Mutating a nanobody against an Enterococcus PTS EIIA protein

The target was the PTS EIIA type-2 domain-containing protein from Enterococcus.

Target sequence: MAQAKIISIGEMVATTTENILILFGKKATSVLKDYAVIQEFINEEAKIVPGMELKFGDQVYHVEKVGNAVEHNMHELSHVNISFNPIDEDKMISSMIYVKPYVFPKLSEGMMITYEE

Starting nanobody, numbered sequentially along the chain: EVQLVESGGGLVKPGGSLRLSCAASGFTFSIYVMAWFRQAPGKEREFVSAIGQFGTAFYADSVKGRFTISRDNAKNSLYLQMNSLRAEDTAVYYCAATENLAALQKGDKDLDYWGQGTLVTVSS

The two are predicted to dock like this:
């Protein structure tokens, strides 16, 4: 089980209309920070696999599919893109995980993100 | 063969507008992050704007509110509408592509494909 704390929420995160959340670690550039939620892991790095439980505070999601760049991005940058949309098999994105339910989470600074194996 | 071909550059007065286009071929356009970079003489190439696979638009602080990025997946084309142009916007503008948004983290070092550039000159 890996846990990360939300350190900051970029100004542009609330303006998204695509139900896609961009997570980065503290090393994100200033441009990317405006559009991302910055997470800092307090223990081990997350390994994201299909069927895994993902929580934003008490808000529970399940991972349906994991893009093939996600492991590398998470290891190098604490980075993942999360889609809260139905999967379009013809437009699978390598840096994306796809989760259910299809509802964008409530987010706040200090909230814990839990990656449950 | 992958190709990115920019067009629409030219000479314009301060306060004017230009629209850049980038025609793409040789890859599945819709699954790529598309980006604009620019390089002024004697400077490093710098990020201007990007648009994600789902339409999320990213802007450098220096262009926010003045530039608008867009894409047309049916025409495999990327656009940059540049308004309220300033002398400091003078540069060669490059179209670029990557499958991975994280590539933008490293500036211009990890992008998969690049165009040849189109010159924008903002001068009185």
């Amino acid at each position: 089980m890996a846990q990360a704390k939300i350190i900051s929420i970029g100004e542009m995160v609330a303006t998204t209309t695509e139900n896609i959340l961009i997570l980065f670690g503290k090393k994100a550039t200033s441009v990317l920070k405006d559009y991302a939620v910055i997470q800092e892991f307090i223990n081990e790095e997350a390994k994201i696999v299909p069927g895994m439980e993902l929580k934003f505070g008490d808000q529970v999601y399940h991972v349906e599919k994991v893009g093939n760049a996600v492991e590398h991005n998470m290891h190098e940058l604490s980075h993942v893109n999360i889609s809260f949309n139905p999967i379009d098999e013809d437009k699978m994105i390598s840096s994306m995980i796809y989760v259910k339910p299809y509802v964008f989470p409530k987010l706040s600074e200090g909230m814990m993100i839990t990656y449950e194996e | 063969e992958v190709q990115l071909v920019e067009s629409g550059g030219g000479l314009v007065k301060p306060g004017g507008s230009l629209r850049l286009s980038c025609a793409a071929s040789g890859f599945t356009f819709s699954i790529y992050v598309m980006a604009w970079f620019r390089q002024a003489p004697g400077k490093e190439r710098e990020f201007v704007s990007a648009i994600g696979q789902f339409g999320t638009a990213f802007y450098a602080d220096s262009v926010k509110g003045r530039f608008t990025i867009s894409r047309d997946n049916a025409k495999n084309s990327l656009y940059l509408q540049m308004n309220s142009l300033r002398a400091e916007d003078t540069a060669v503008y490059y179209c670029a592509a990557t499958e991975n948004l994280a590539a933008l983290q490293k500036g211009d070092k990890d992008l998969d494909y690049w165009g040849q550039g189109t010159l924008v000159t903002v001068s009185s």

Nothing was tested at the bench, so all structures and effects on binding were computed predictions.

1. The first design changed T to R at position 56 and F to I at position 58, both in CDR2. It ranked higher than the start and became the running best. T56 had only grazed the target's E18, whereas the long, positive arginine formed a salt bridge with it, lay against T16 and hydrogen-bonded to the backbone of M12. The smaller I58 kept target Y35 but gave up I22 and L32, while binder I31 gained target I93. The arginine plausibly drove the gain, though neither mutation was tried alone.

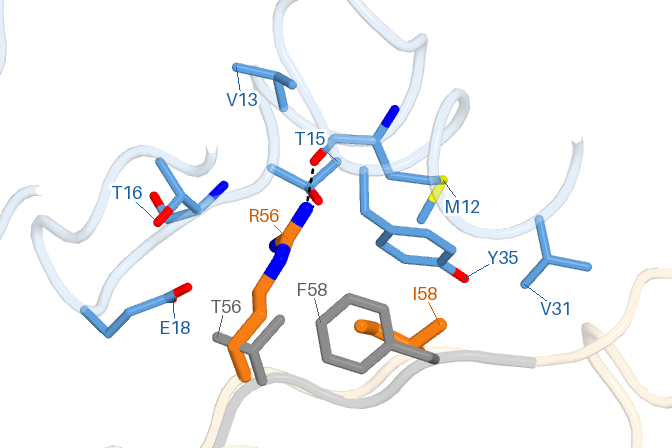
T to R at position 56 and F to I at position 58, old side chains gray and new ones orange, with target residues including M12, E18 and Y35 in blue. Each close-up shows one of several predicted models, with close polar atoms joined by dashes; only those that persist from model to model count as bonds in the text.

2. Next came R to E at position 56, I to T at position 58 and, in CDR3, E to Q at position 99. The calculation strongly disfavored this design and could not place it reliably. A negative side chain facing the target's E18 would probably have turned attraction into repulsion, and threonine offered less nonpolar surface to target Y35.

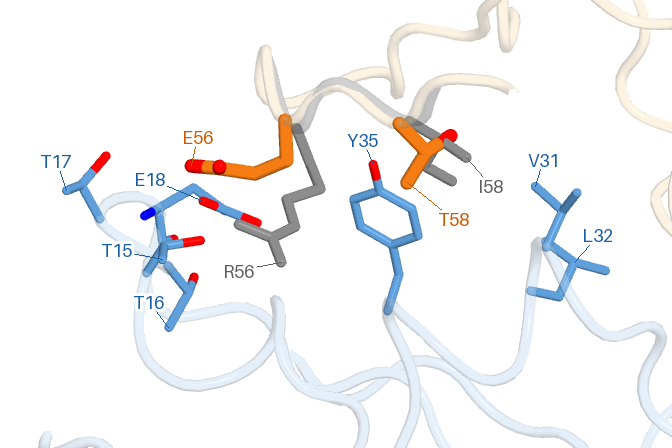
R to E at position 56 and I to T at position 58, overlaid on the earlier pose near target E18 and Y35.

3. With R to K at position 56 and Q to A at position 105, the design ranked far lower, and no dependable complex emerged. Lysine kept the charge but lacked arginine's branched hydrogen-bonding tip. In CDR3, alanine could not replace glutamine's bonds to target K27 and T29 or its fit against F24, A28 and L32. Either loss could have been responsible.

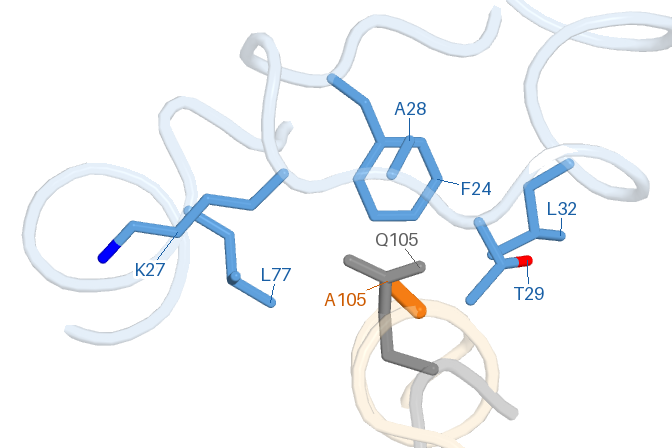
Q to A at position 105, with target F24, K27, T29 and L32.

4. G to T at position 52, F to V at position 54 and D to G at position 110 came together. The calculation strongly favored them, making this the running best. In CDR2, the compact V54 kept target I20 and traded I93 for E18. Binder R56 gained target Y35 and binder L104 gained L32, while binder I31 left I93. Positions 52 and 110 had no lasting contact before or after, so any contribution was presumably indirect. The loops may have settled more snugly, but no single mutation could be credited.

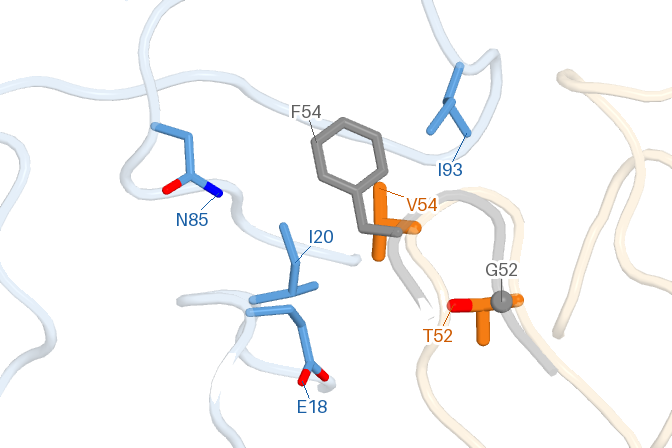
F to V at position 54 and G to T at position 52, with target E18, I20 and I93.

5. V to Y at position 54, E to N at position 99 and L to H at position 101 ranked far below the new running best. Y54 added target M96, and N99 hydrogen-bonded to S94. H101 left the target's hydrophobic I22 and L32 for bonds to N81 and S95, and binder Y59 lost its backbone bond to Y35. The new polar contacts apparently did not repay those losses.

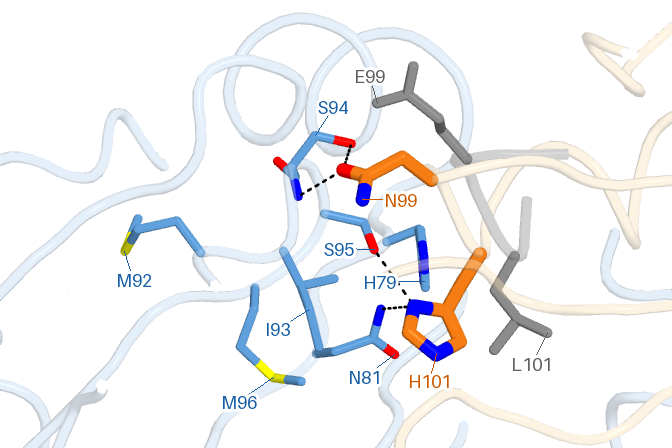
L to H at position 101 and E to N at position 99, with target N81, S94 and S95.

6. This design combined R to K at position 56, L to P at position 101 and L to D at position 104. It was heavily disfavored and had no trustworthy placement. Both CDR3 leucines had covered target L32. Proline may have distorted the loop, and aspartate would have brought charge to a greasy patch, on top of any cost from losing the arginine.

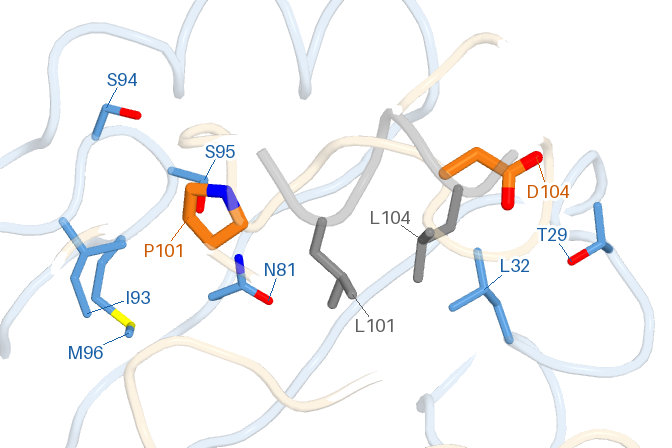
L to P at position 101 and L to D at position 104, overlaid on the earlier pose near target T29, L32 and N81.

7. Changing N to D at position 100 and Q to E at position 105 lowered the ranking. Both amides became acids of similar shape. D100 still bonded to target N73, but E105 lost L77 and the bond to the K27 backbone. Glutamine can donate a hydrogen bond to a backbone carbonyl and charged glutamate cannot, which may explain the drop.

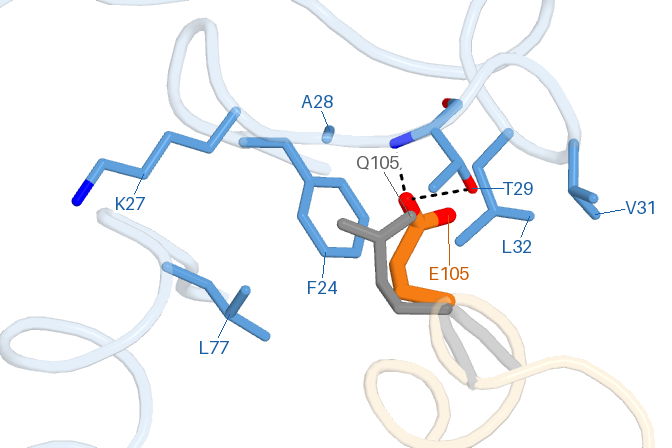
Q to E at position 105, with target K27, T29 and L77.

8. Q to L at position 53 and V to A at position 54 were strongly disfavored, leaving the binding geometry unresolved. Q53 had rested on target I93, and V54 on E18 and I20. Alanine may have been too short, or leucine a poor substitute for the polar glutamine.

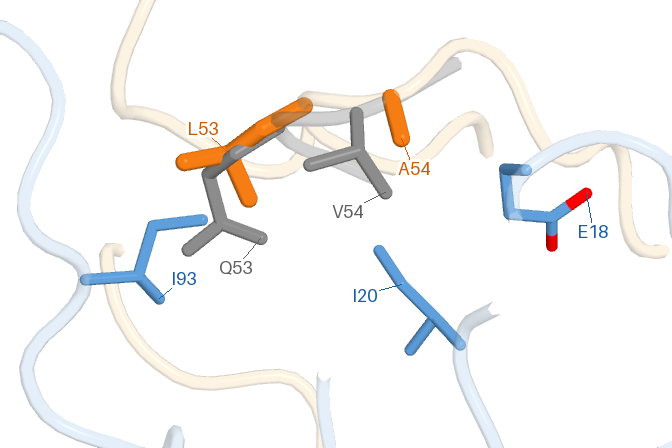
V to A at position 54 and Q to L at position 53, with target E18, I20 and I93.

9. S to Q at position 30, in CDR1, accompanied I to T at position 58. The pair ranked far lower and gave no convincing complex. S30 had made no regular contact, so suspicion fell on position 58, where a smaller, polar side chain replaced the isoleucine lying against target Y35.

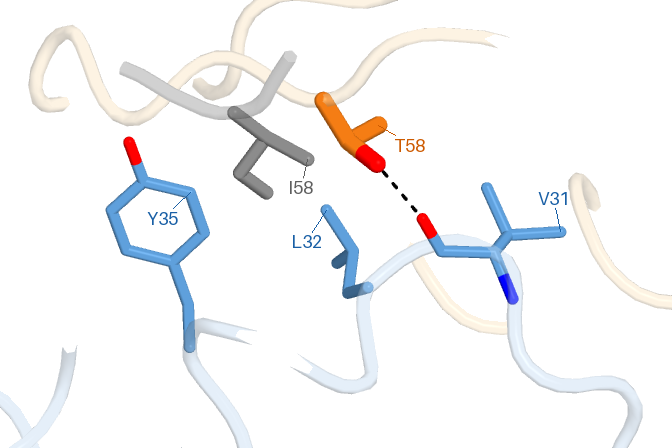
I to T at position 58, with target V31, L32 and Y35.

10. V to G at position 54 joined N to D at position 100 and Q to E at position 105. The design fell far below the running best. G54 lost target I20, E105 again lost K27, and binder R56 shifted its hydrogen bonds from M12 and T15 to T16 and the I20 backbone. D100 gained bonds to target H79, N81 and S95 without rescuing the result. Since the acids alone had cost less in design 7, removing the valine appeared to add harm.

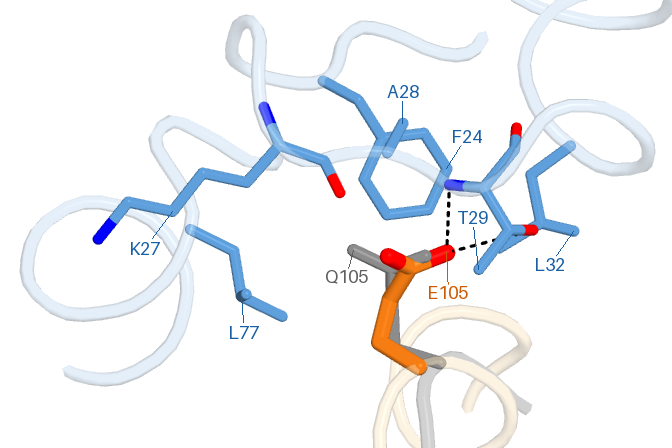
Q to E at position 105, with target A28, T29 and L32.

11. The calculation next weighed I to T at position 31, V to G at position 54 and A to P at position 57, and disfavored them. T31 met target K91, and P57, like the alanine, only brushed Y35. G54 scarcely reached target E18 and I20, and binder R56 moved off Y35 onto M12. The missing valine was again a likely cost.

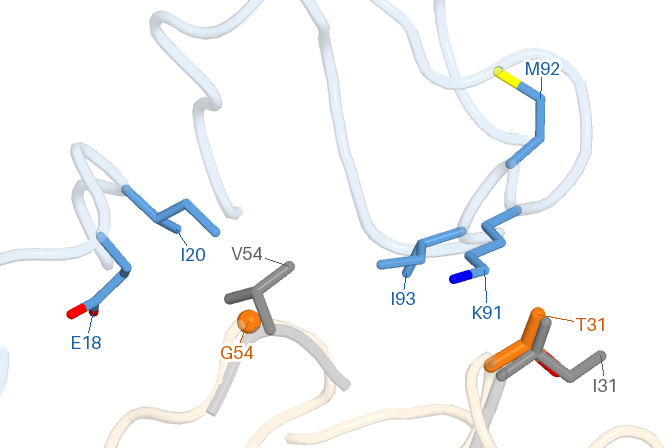
V to G at position 54 and I to T at position 31, with target E18, I20 and K91.

12. Q to L at position 53, I to Y at position 58 and N to Q at position 100 ranked much lower, with no reliable arrangement on the target. The old residues had touched target I93, Y35 and N73, respectively. Tyrosine may have crowded the interface, although the starting phenylalanine had fitted there, so a ring alone was not an adequate explanation.

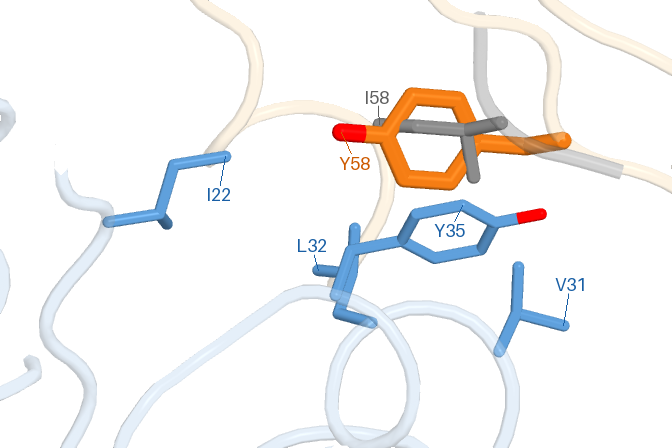
I to Y at position 58, with target I22, L32 and Y35.

13. I to M at position 58, Y to S at position 59 and L to H at position 104 were sharply disfavored. M58 still lay against target Y35, but the backbone bond from position 59 to that residue disappeared, suggesting that the binder's tyrosine had helped hold its strand in place. H104 bonded to target T29 but set a polar ring against hydrophobic V31 and L32, another possible cost.

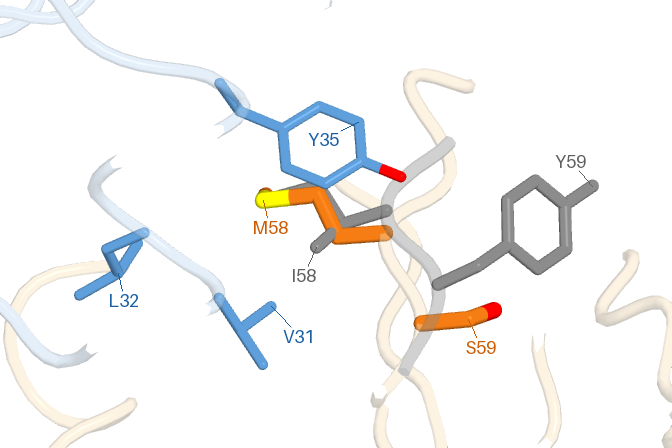
I to M at position 58 and Y to S at position 59, with target V31, L32 and Y35.

14. With I to Y at position 58, Y to V at position 59 and N to H at position 100, the ranking dropped steeply. The binder's placement was too uncertain to read new contacts. These mutations altered neighboring residues that had held target Y35, along with the partner of target N73, and their effects could not be separated.

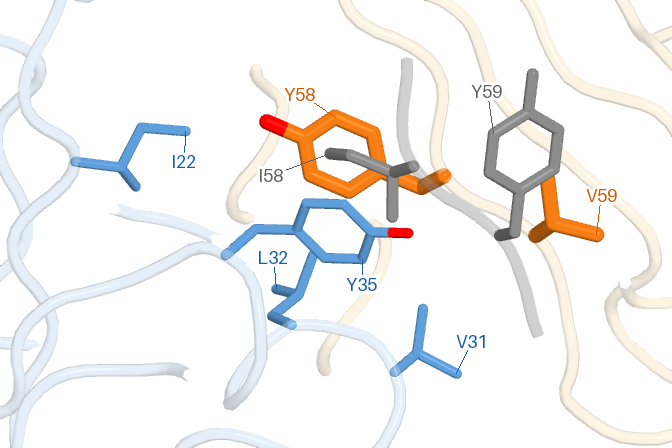
I to Y at position 58 and Y to V at position 59, with target I22, V31 and Y35.

15. S to Q at position 30, E to Q at position 99 and N to S at position 100 ranked about level with the running best and were not carried forward. Q30 skimmed target D90 and K91, while Q99 and S100 made no persistent contact. The bond to target N73 thus looked dispensable, as did binder L104's contact with L32, which also lapsed. Tolerance of Q30 further implicated T58 in design 9.

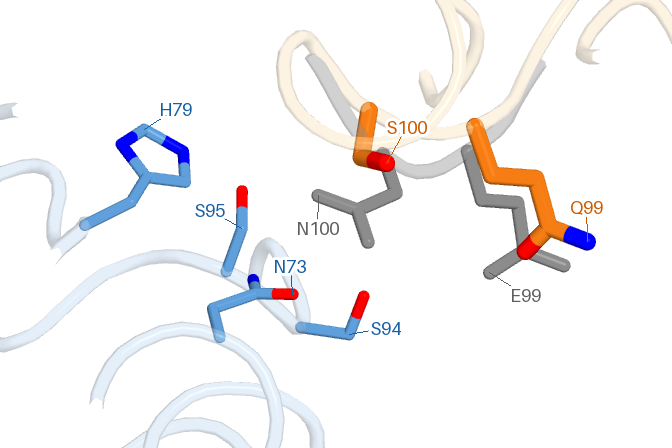
N to S at position 100 and E to Q at position 99, with target N73, S94 and S95.

16. R to S at position 56, N to S at position 100 and Q to G at position 105 ranked far lower and yielded no credible complex. S100 had just been tolerated. The likelier causes were the loss of R56's salt bridge to target E18 and of Q105's hydrogen bonds to K27 and T29, which such short replacements could hardly reproduce.

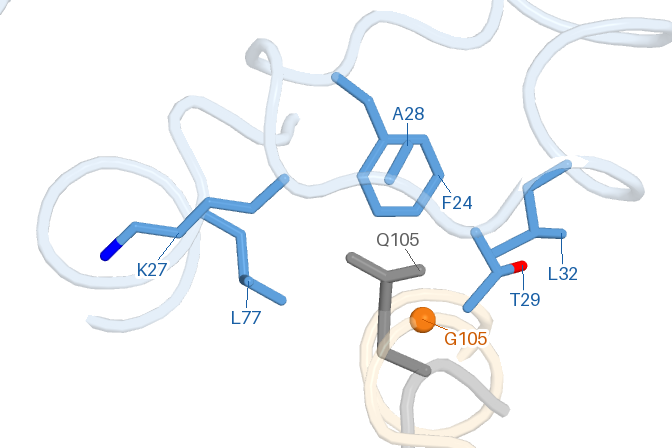
Q to G at position 105, with target F24, K27 and T29.

17. A to G at position 57, L to Y at position 101 and L to I at position 104 were strongly disfavored. G57 remained at the edge of target Y35, but binder Y59 lost its bond there. Y101 kept target I22 without L32, I104 hardly reached L32, and binder Q105 lost F24. Side-chain shape seemed to matter on this patch, and glycine may also have loosened CDR2.

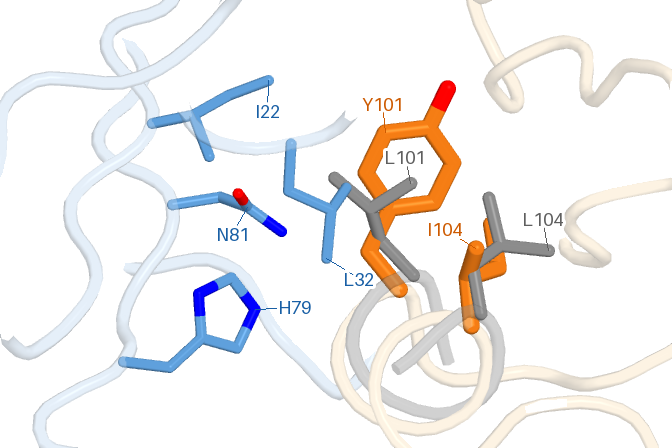
L to Y at position 101 and L to I at position 104, with target I22 and L32.

18. I to Y at position 58 and N to H at position 100 ranked much lower, without a well-defined complex. Keeping binder Y59 therefore did not rescue the other mutations of design 14. Either tyrosine beside target Y35 or the bulkier histidine near N73 may have fitted poorly.

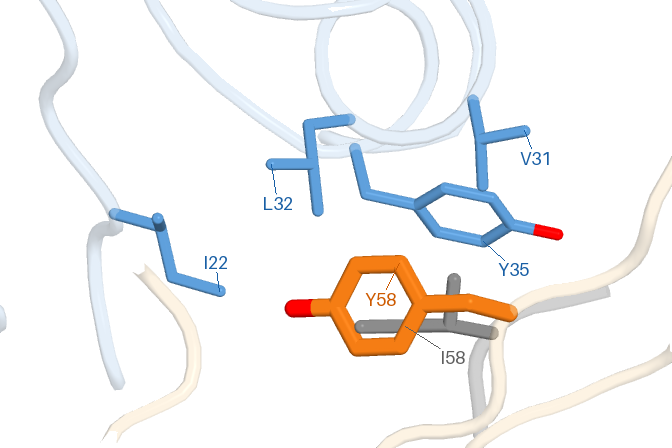
I to Y at position 58, with target V31, L32 and Y35.

Design 4 was the best overall and ranked far above the start, with moderate confidence in its predicted interface. It carried R56 and I58 from design 1, together with T52, V54 and G110.

Final sequence: EVQLVESGGGLVKPGGSLRLSCAASGFTFSIYVMAWFRQAPGKEREFVSAITQVGRAIYADSVKGRFTISRDNAKNSLYLQMNSLRAEDTAVYYCAATENLAALQKGDKGLDYWGQGTLVTVSS

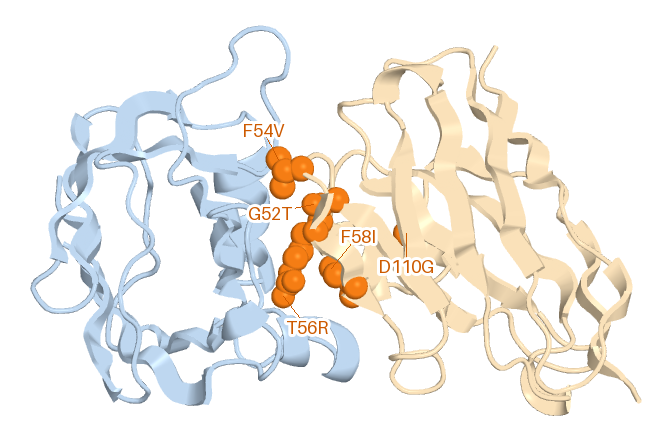
The whole final complex, target pale blue and binder pale orange, with side chains that differ from the start as orange spheres.

The predictions favored a binder with polar anchors flanking a hydrophobic center. Arginine at position 56 paired with target E18 and bonded to M12 and T15. A neutral glutamine at position 105 bonded to target K27 and T29 while nestling among F24, A28, L32 and L77. Aliphatic side chains supplied close packing, with binder V54 on target I20, I58 on Y35, L101 on I22 and L32, and L104 on L32. Binder Y59 added a backbone bond to target Y35, and Q53 rested on I93. From the framework, F47 met target V31 and K64 paired with D34.

The calculation disfavored designs that replaced either anchor, shrank V54, put threonine or tyrosine at position 58, or exchanged Q53, Y59 or the CDR3 leucines, although mutations always came in groups and individual blame remained an inference. Positions 30, 99 and 100 tolerated modest polar changes. Extra hydrogen bonds around target N81 and S95 did not rescue designs that had given up hydrophobic contacts, so the predictions favored preserving that packing first.